Interviewer: The target is a bacterial DM2 domain-containing protein, and its site is a mostly helical surface bordered by loops.

The target sequence is: MANSALNQKLTPSRKLADVLGSSDPVSRAEAVKGLWDYVKKQDLQNPENRREILADDKLRPLFGKDKISMFEVGGIINSNLEGSKKSSGKKAA

The starting 69-residue minibinder is: SNYYADMTADEVREATAEFAAIMNVIFGELIRKAGEAKRRDIEDMREDFNQGMREENARLVAEAEAREQ

How do they meet?

Designer: Every structure and verdict on binding here is computed, not measured. The binder's first helix lays F19, I22, M23 and I26 around target V32. Its second helix covers target F71 and offers acidic side chains to target R50 and R51.

Interviewer: Binder I22, in the first helix, touches target L6, R28, A29 and V32. How does I22T alter the interaction?

Designer: The predicted interaction is diminished. Threonine reaches only target A29 and V32, and is probably too polar for this greasy patch. Isoleucine stays.

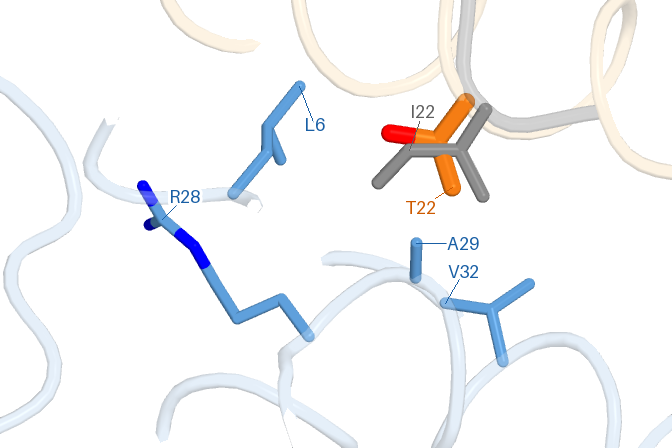
I22T is shown with the old side chain gray, the new one orange, and target L6, R28, A29 and V32 blue. These views use one predicted model apiece and draw its polar contacts as dashes; only those that persist from model to model count as bonds in the text.

Interviewer: In the second helix, binder M45 rests on target W36. Does M45Q damage the interface?

Designer: No, it is predicted to benefit binding, and it is carried forward. Glutamine lies against target R50, while binder D48 gains a backbone hydrogen bond to target R51. A polar amide plausibly suits this charged loop.

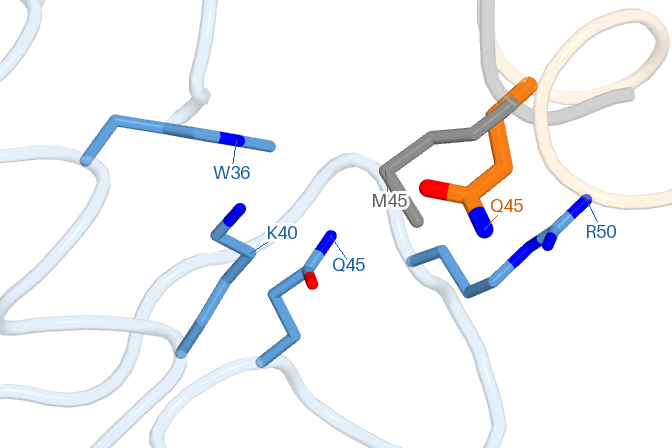
M45Q is shown with target W36, K40, Q45 and R50.

Interviewer: Along that helix, binder D41 pairs with target R50, binder Q51 has no lasting partner, and binder M53 touches target F71. Would D41W/Q51E/M53I bind better or worse than the best design so far?

Designer: Worse, by prediction, so it is dropped. Tryptophan lies against target R50 with a backbone hydrogen bond, glutamate finds no partner, and isoleucine still meets target F71. Binder Y3 and Y4 gain contacts, but losing the salt bridge and binder D48's backbone hydrogen bond may outweigh them.

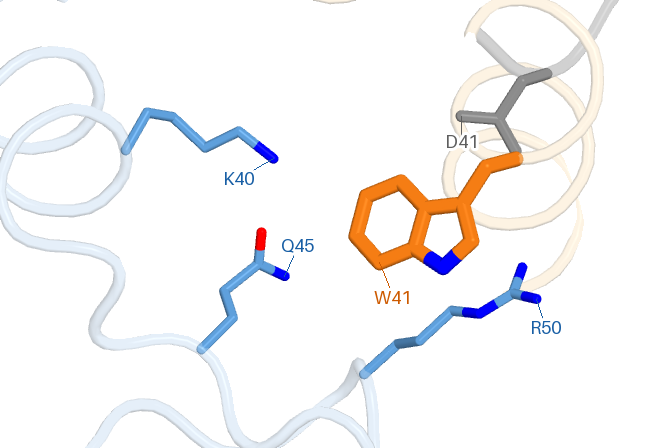
D41W is shown with target K40, Q45 and R50.

Interviewer: In the binder's opening loop, Y3 touches target G75 and hydrogen-bonds to target N78 and K85, while Y4 grazes target F71 and G75. The second helix's E55 pairs with target R51. What does Y3E/Y4F/E55A do?

Designer: It greatly weakens the predicted interaction. Both new loop residues touch only target G75, and alanine makes no salt bridge. The lost polar contacts may matter, but no single change can be blamed.

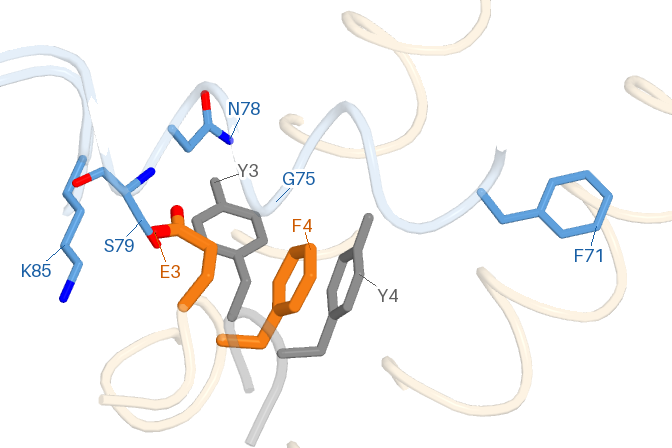
Y3E/Y4F is shown with target F71, G75, N78 and K85.

Interviewer: Binder I22 now touches target R28, A29 and V32, and E29, on the same helix, brushes target K33. Does I22V/E29D harm the interface?

Designer: No, predicted binding holds about level, and the best design so far stands. Valine meets target L6, A29 and V32, and aspartate still brushes target K33, though binder F19 leaves target V32. Valine is shaped like threonine, which suggests that polarity is threonine's problem.

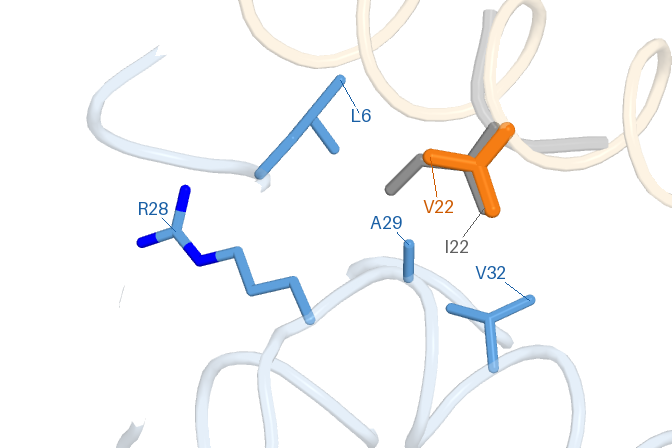
I22V is shown with target L6, R28, A29 and V32.

Interviewer: Binder Y4 only grazes target F71 and G75. Would Y4L bind better or worse?

Designer: Far worse, in the prediction. Leucine keeps no stable contact. The tyrosine might help position the loop, but its light contacts don't explain so large a loss.

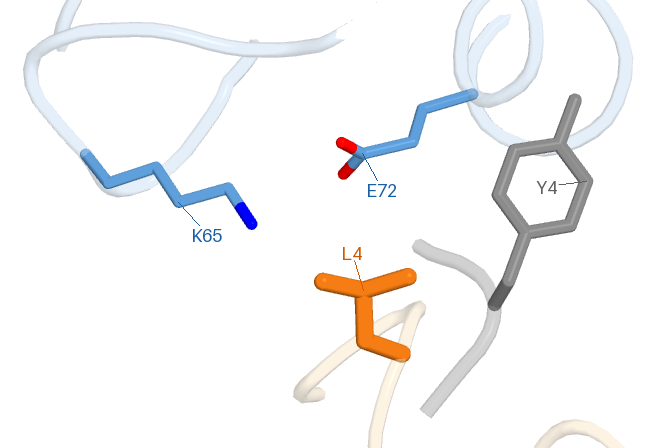
Y4L is shown with target K65 and E72, the old binder laid onto the new pose.

Interviewer: Binder Q45 lies against target R50, and binder D48 holds target R51 by a salt bridge and a backbone hydrogen bond. How does Q45Y/D48E affect the interaction?

Designer: It is predicted to weaken. Tyrosine touches target W36 and R50 and hydrogen-bonds to the latter's backbone, while glutamate pairs with target R50 instead of R51. Giving up that grip may cost more than the ring adds.

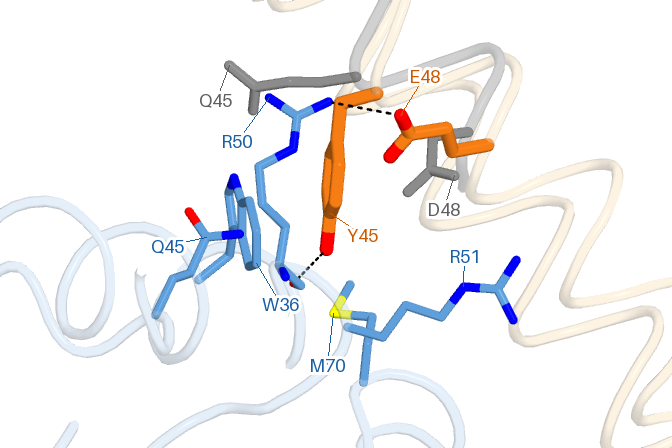
Q45Y/D48E is shown with target W36, R50 and R51.

Interviewer: Binder I22 sits on target R28, A29 and V32, binder M53 on target F71, and binder E55 pairs with target R51. Does I22W/M53K/E55Q damage the interface?

Designer: Yes, predicted binding suffers badly. The variant cannot be placed reliably, so its contacts are unknown. Tryptophan may crowd the patch, lysine brings charge to a hydrophobic contact, and glutamine removes an acid; any could contribute.

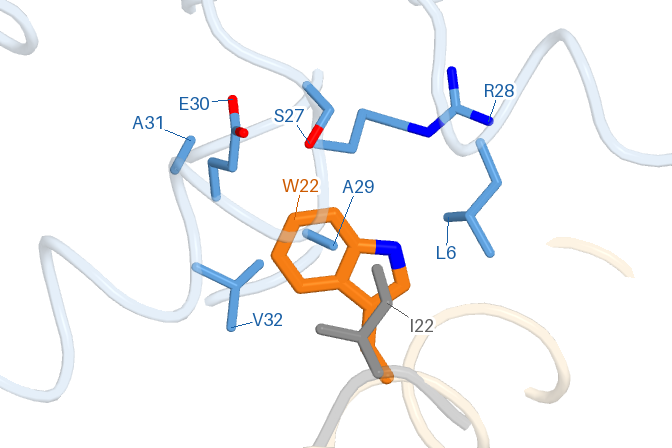
I22W is shown with target L6, R28, A29 and V32, the variant laid onto the earlier design's pose.

Interviewer: Binder F19, in the first helix, nestles against target V32, V73 and G74. Would F19T bind better or worse?

Designer: The prediction is far worse. Threonine reaches only target G74, and new contacts from binder Y3 and Y4 don't compensate. The ring probably fills a hydrophobic space that a small polar residue cannot.

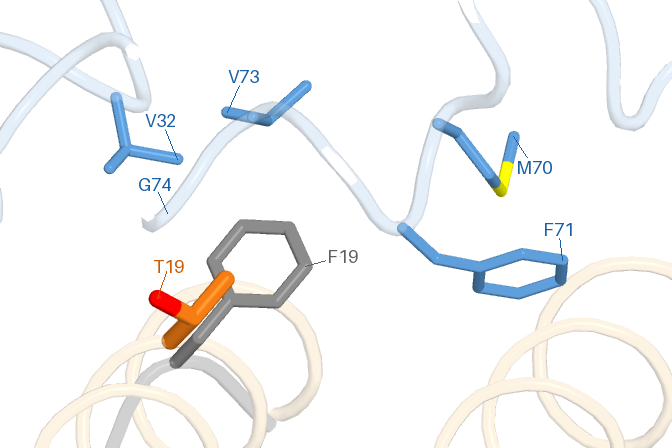
F19T is shown with target V32, F71, V73 and G74.

Interviewer: Beside that phenylalanine, binder E18 touches target L6 and pairs with target R28, while the second helix's E56 leans on target F71. How does E18D/F19Y/E56L alter the interaction?

Designer: The modelled interaction is diminished. Aspartate and leucine keep the old partners, and tyrosine adds target F71 and a hydrogen bond to target M70's backbone. The contacts don't explain the loss, though burying a hydroxyl may carry a cost.

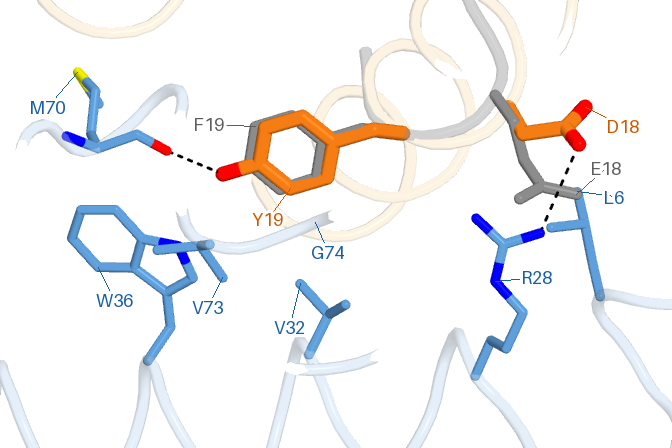
E18D/F19Y is shown with target L6, R28, V32 and M70.

Interviewer: Binder A15 and G28, in the first helix, have no lasting contact with the target. Does A15K/G28Q hurt?

Designer: No, binding is expected to improve, and both changes are kept. Glutamine finds no partner, and lysine sits near target R28, where like charges should repel. The contacts offer no explanation for this gain.

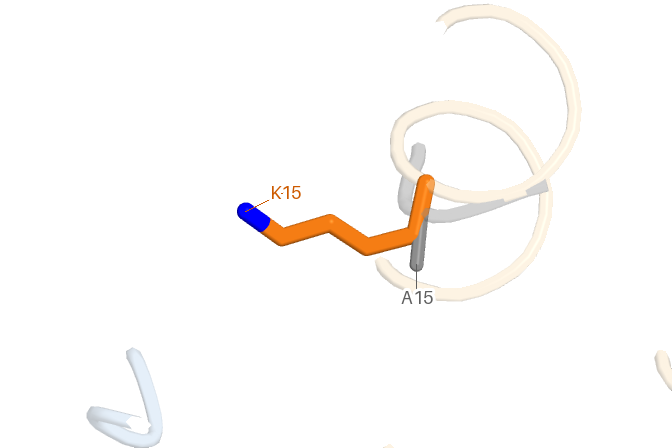
A15K is shown with no target residue close enough to draw.

Interviewer: Binder F19 now touches target F71, V73 and G74, and binder Q45 still meets target R50. Would F19Y/Q45E bind better or worse than the best design so far?

Designer: Worse, as modelled. Tyrosine adds target V32 and again bonds to target M70's backbone. Glutamate pairs with target K40 and R50 and hydrogen-bonds to the target's own Q45. But the binder shifts and its D41 and E55 lose their salt bridges, so the new contacts may come at the expense of better ones.

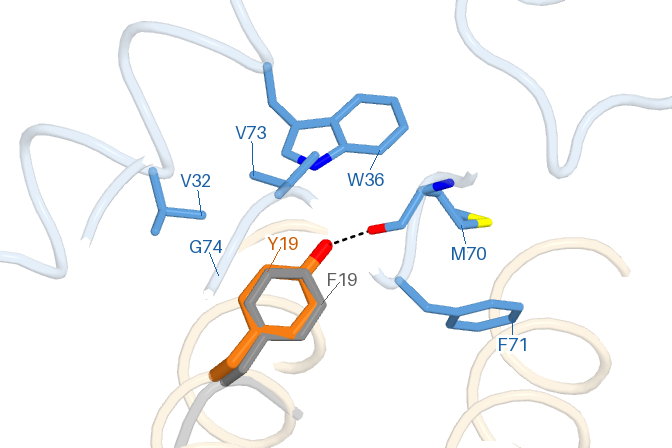
F19Y is shown with target V32, M70, F71, V73 and G74.

Interviewer: With binder K15 near target R28 and binder Q45 against target R50, what does the reversal K15A/Q45M do?

Designer: It reduces predicted binding. Alanine has no stable contact, and methionine still touches target R50. That fits the earlier preference for glutamine, although the two changes aren't separated here.

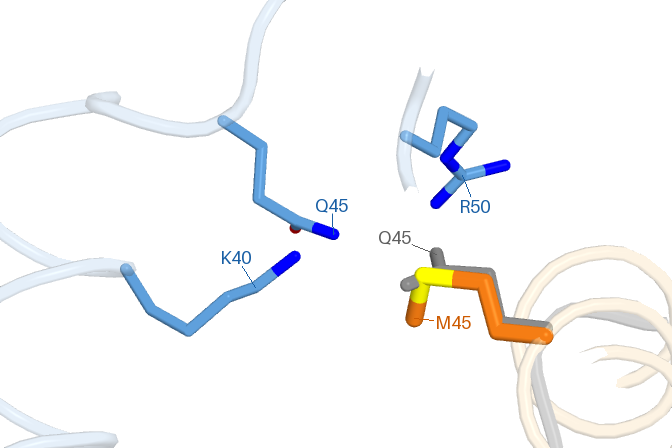
Binder Q45M is shown with target K40, Q45 and R50.

Interviewer: Binder F19 covers target F71, V73 and G74, binder I22 covers target R28, A29 and V32, and binder D41 pairs with target R50. Does F19Y/I22L/D41N damage the interface?

Designer: Yes, binding is predicted to suffer greatly. Tyrosine keeps those partners and bonds to target M70's backbone, but leucine trades target V32 for L6. The binder moves, and both positions 41 and 45 let go of target R50. Disturbing both helices together may explain the size of the loss.

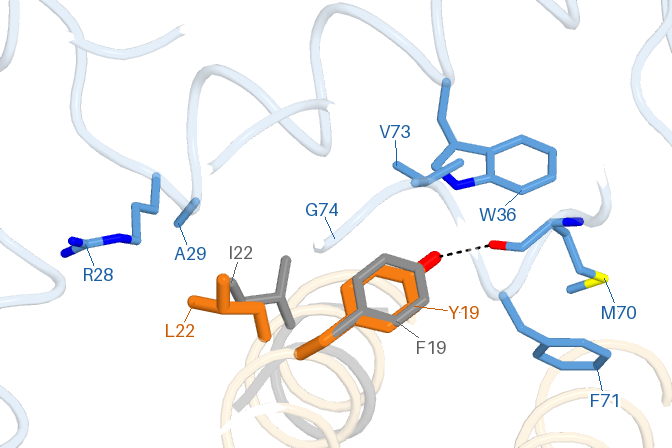
F19Y/I22L is shown with target R28, A29, M70 and F71.

Interviewer: Binder F49, in the second helix, lies on target M70 and F71. Would F49I bind better or worse?

Designer: Worse, by prediction. Isoleucine keeps only target M70, and binder F19 also loses target F71, although binder Q45 gains a hydrogen bond to target R50. The broad ring probably supports the packing around target F71.

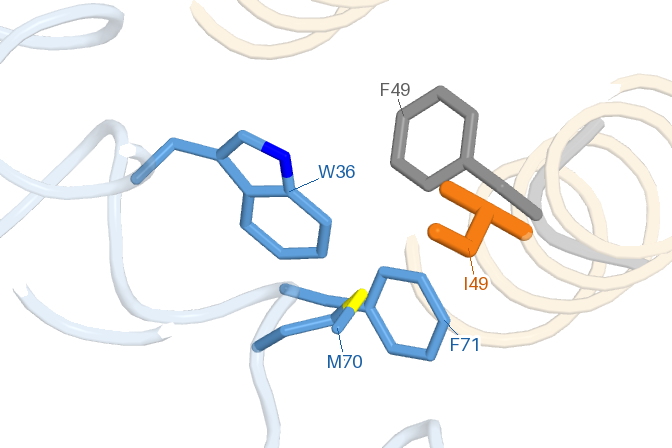
F49I is shown with target W36, M70 and F71.

Interviewer: Binder L30, in the first helix, skims target W36, while the second helix's K38 and D44 currently have no stable partners. How does L30E/K38E/D44E alter the interaction?

Designer: The predicted interaction is enhanced, and all three are carried forward. Binder E30 hydrogen-bonds to target W36 and forms a salt bridge with target K40, despite the like charge of target D37 nearby. Binder F27 now touches target W36, and binder Q45 hydrogen-bonds to target Q45. The other new glutamates find no partner, but might help through overall charge, so the credit can't be assigned.

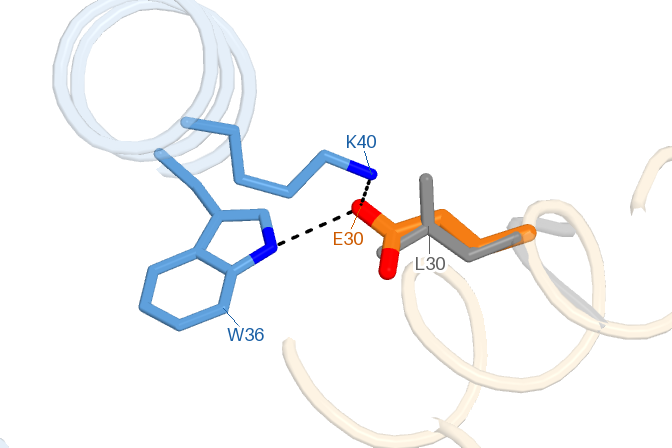
L30E is shown with target W36 and K40.

Interviewer: Binder Y3 rests on target G75 and N78, hydrogen-bonding to the latter. Does Y3P harm the interface?

Designer: Yes, predicted binding falls sharply. Proline makes no lasting contact. It lacks tyrosine's reach and hydroxyl, which probably fasten this loop to the target.

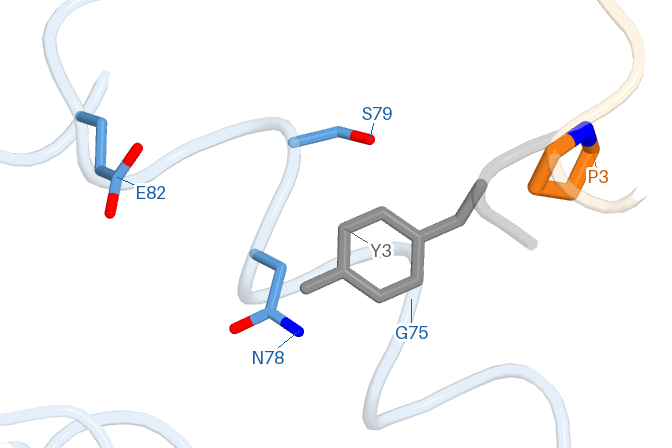
Y3P is shown with target G75, N78, S79 and E82.

Interviewer: With that tyrosine on target G75 and N78, and binder E18 now touching only target L6, would Y3S/E18W bind better or worse?

Designer: Far worse, as computed. Serine loses the loop's contacts, while tryptophan spreads over target L6, R28, V32, G74, I77 and N78, and binder K15 no longer sits near target R28. Losing the tyrosine is a plausible cause, though the bulky tryptophan may contribute.

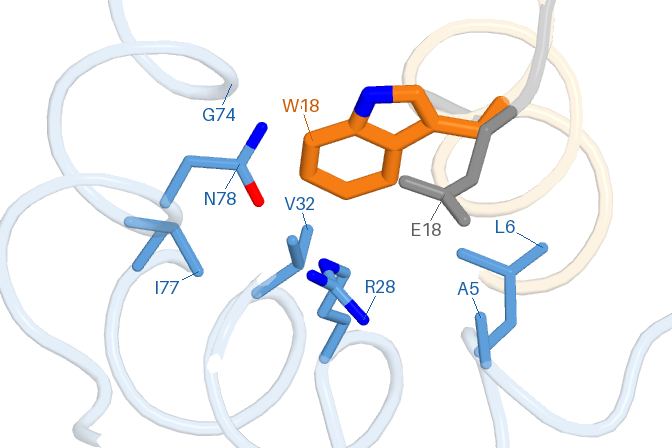
E18W is shown with target L6, R28, V32, G74, I77 and N78.

Interviewer: Which design comes out best overall?

Designer: The one carrying A15K/G28Q/L30E/K38E/D44E/M45Q. It is predicted to bind far better than the start, with a confidently modelled interface.

Its sequence is: SNYYADMTADEVREKTAEFAAIMNVIFQEEIRKAGEAERRDIEEQREDFNQGMREENARLVAEAEAREQ

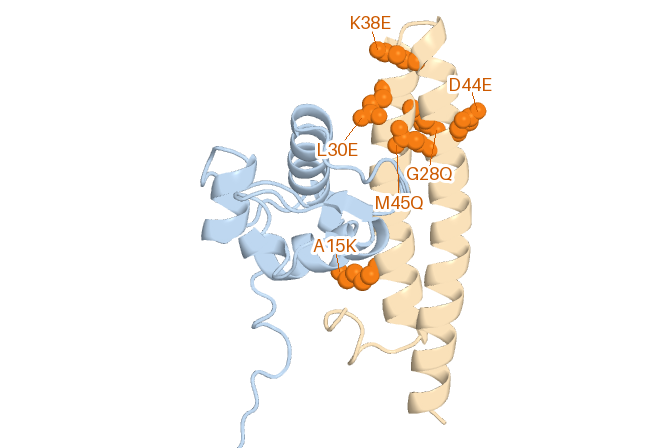
The whole final complex is shown with the target pale blue, the binder pale orange, and side chains that differ from the start as orange spheres.

Interviewer: What does this target want from a binder?

Designer: The predictions favor a closely fitted hydrophobic center. That means phenylalanine at binder position 19, against target V32, V73 and G74, and another at 49, against target M70 and F71. Binder position 22 suits a branched hydrophobic residue, with isoleucine retained and valine apparently tolerated. The loop's tyrosines, Y3 and Y4, both matter, even though Y4 shows little contact.

Around that center, the predictions favor polar and acidic side chains facing the target's basic residues. Binder Q45 and D41 meet target R50, binder D48 and E55 meet target R51, and binder E30 meets target K40 and W36. Of these, only the glutamine is supported by a change made alone.

They disfavor threonine at binder positions 19 and 22, isoleucine at 49, and replacing either loop tyrosine. Tyrosine at 19 and added tryptophans also appear only in variants predicted to bind worse, though always alongside other changes. Extra contacts are a poor guide here: the predictions favor preserving the central packing and the loop's hold while refining the polar edge.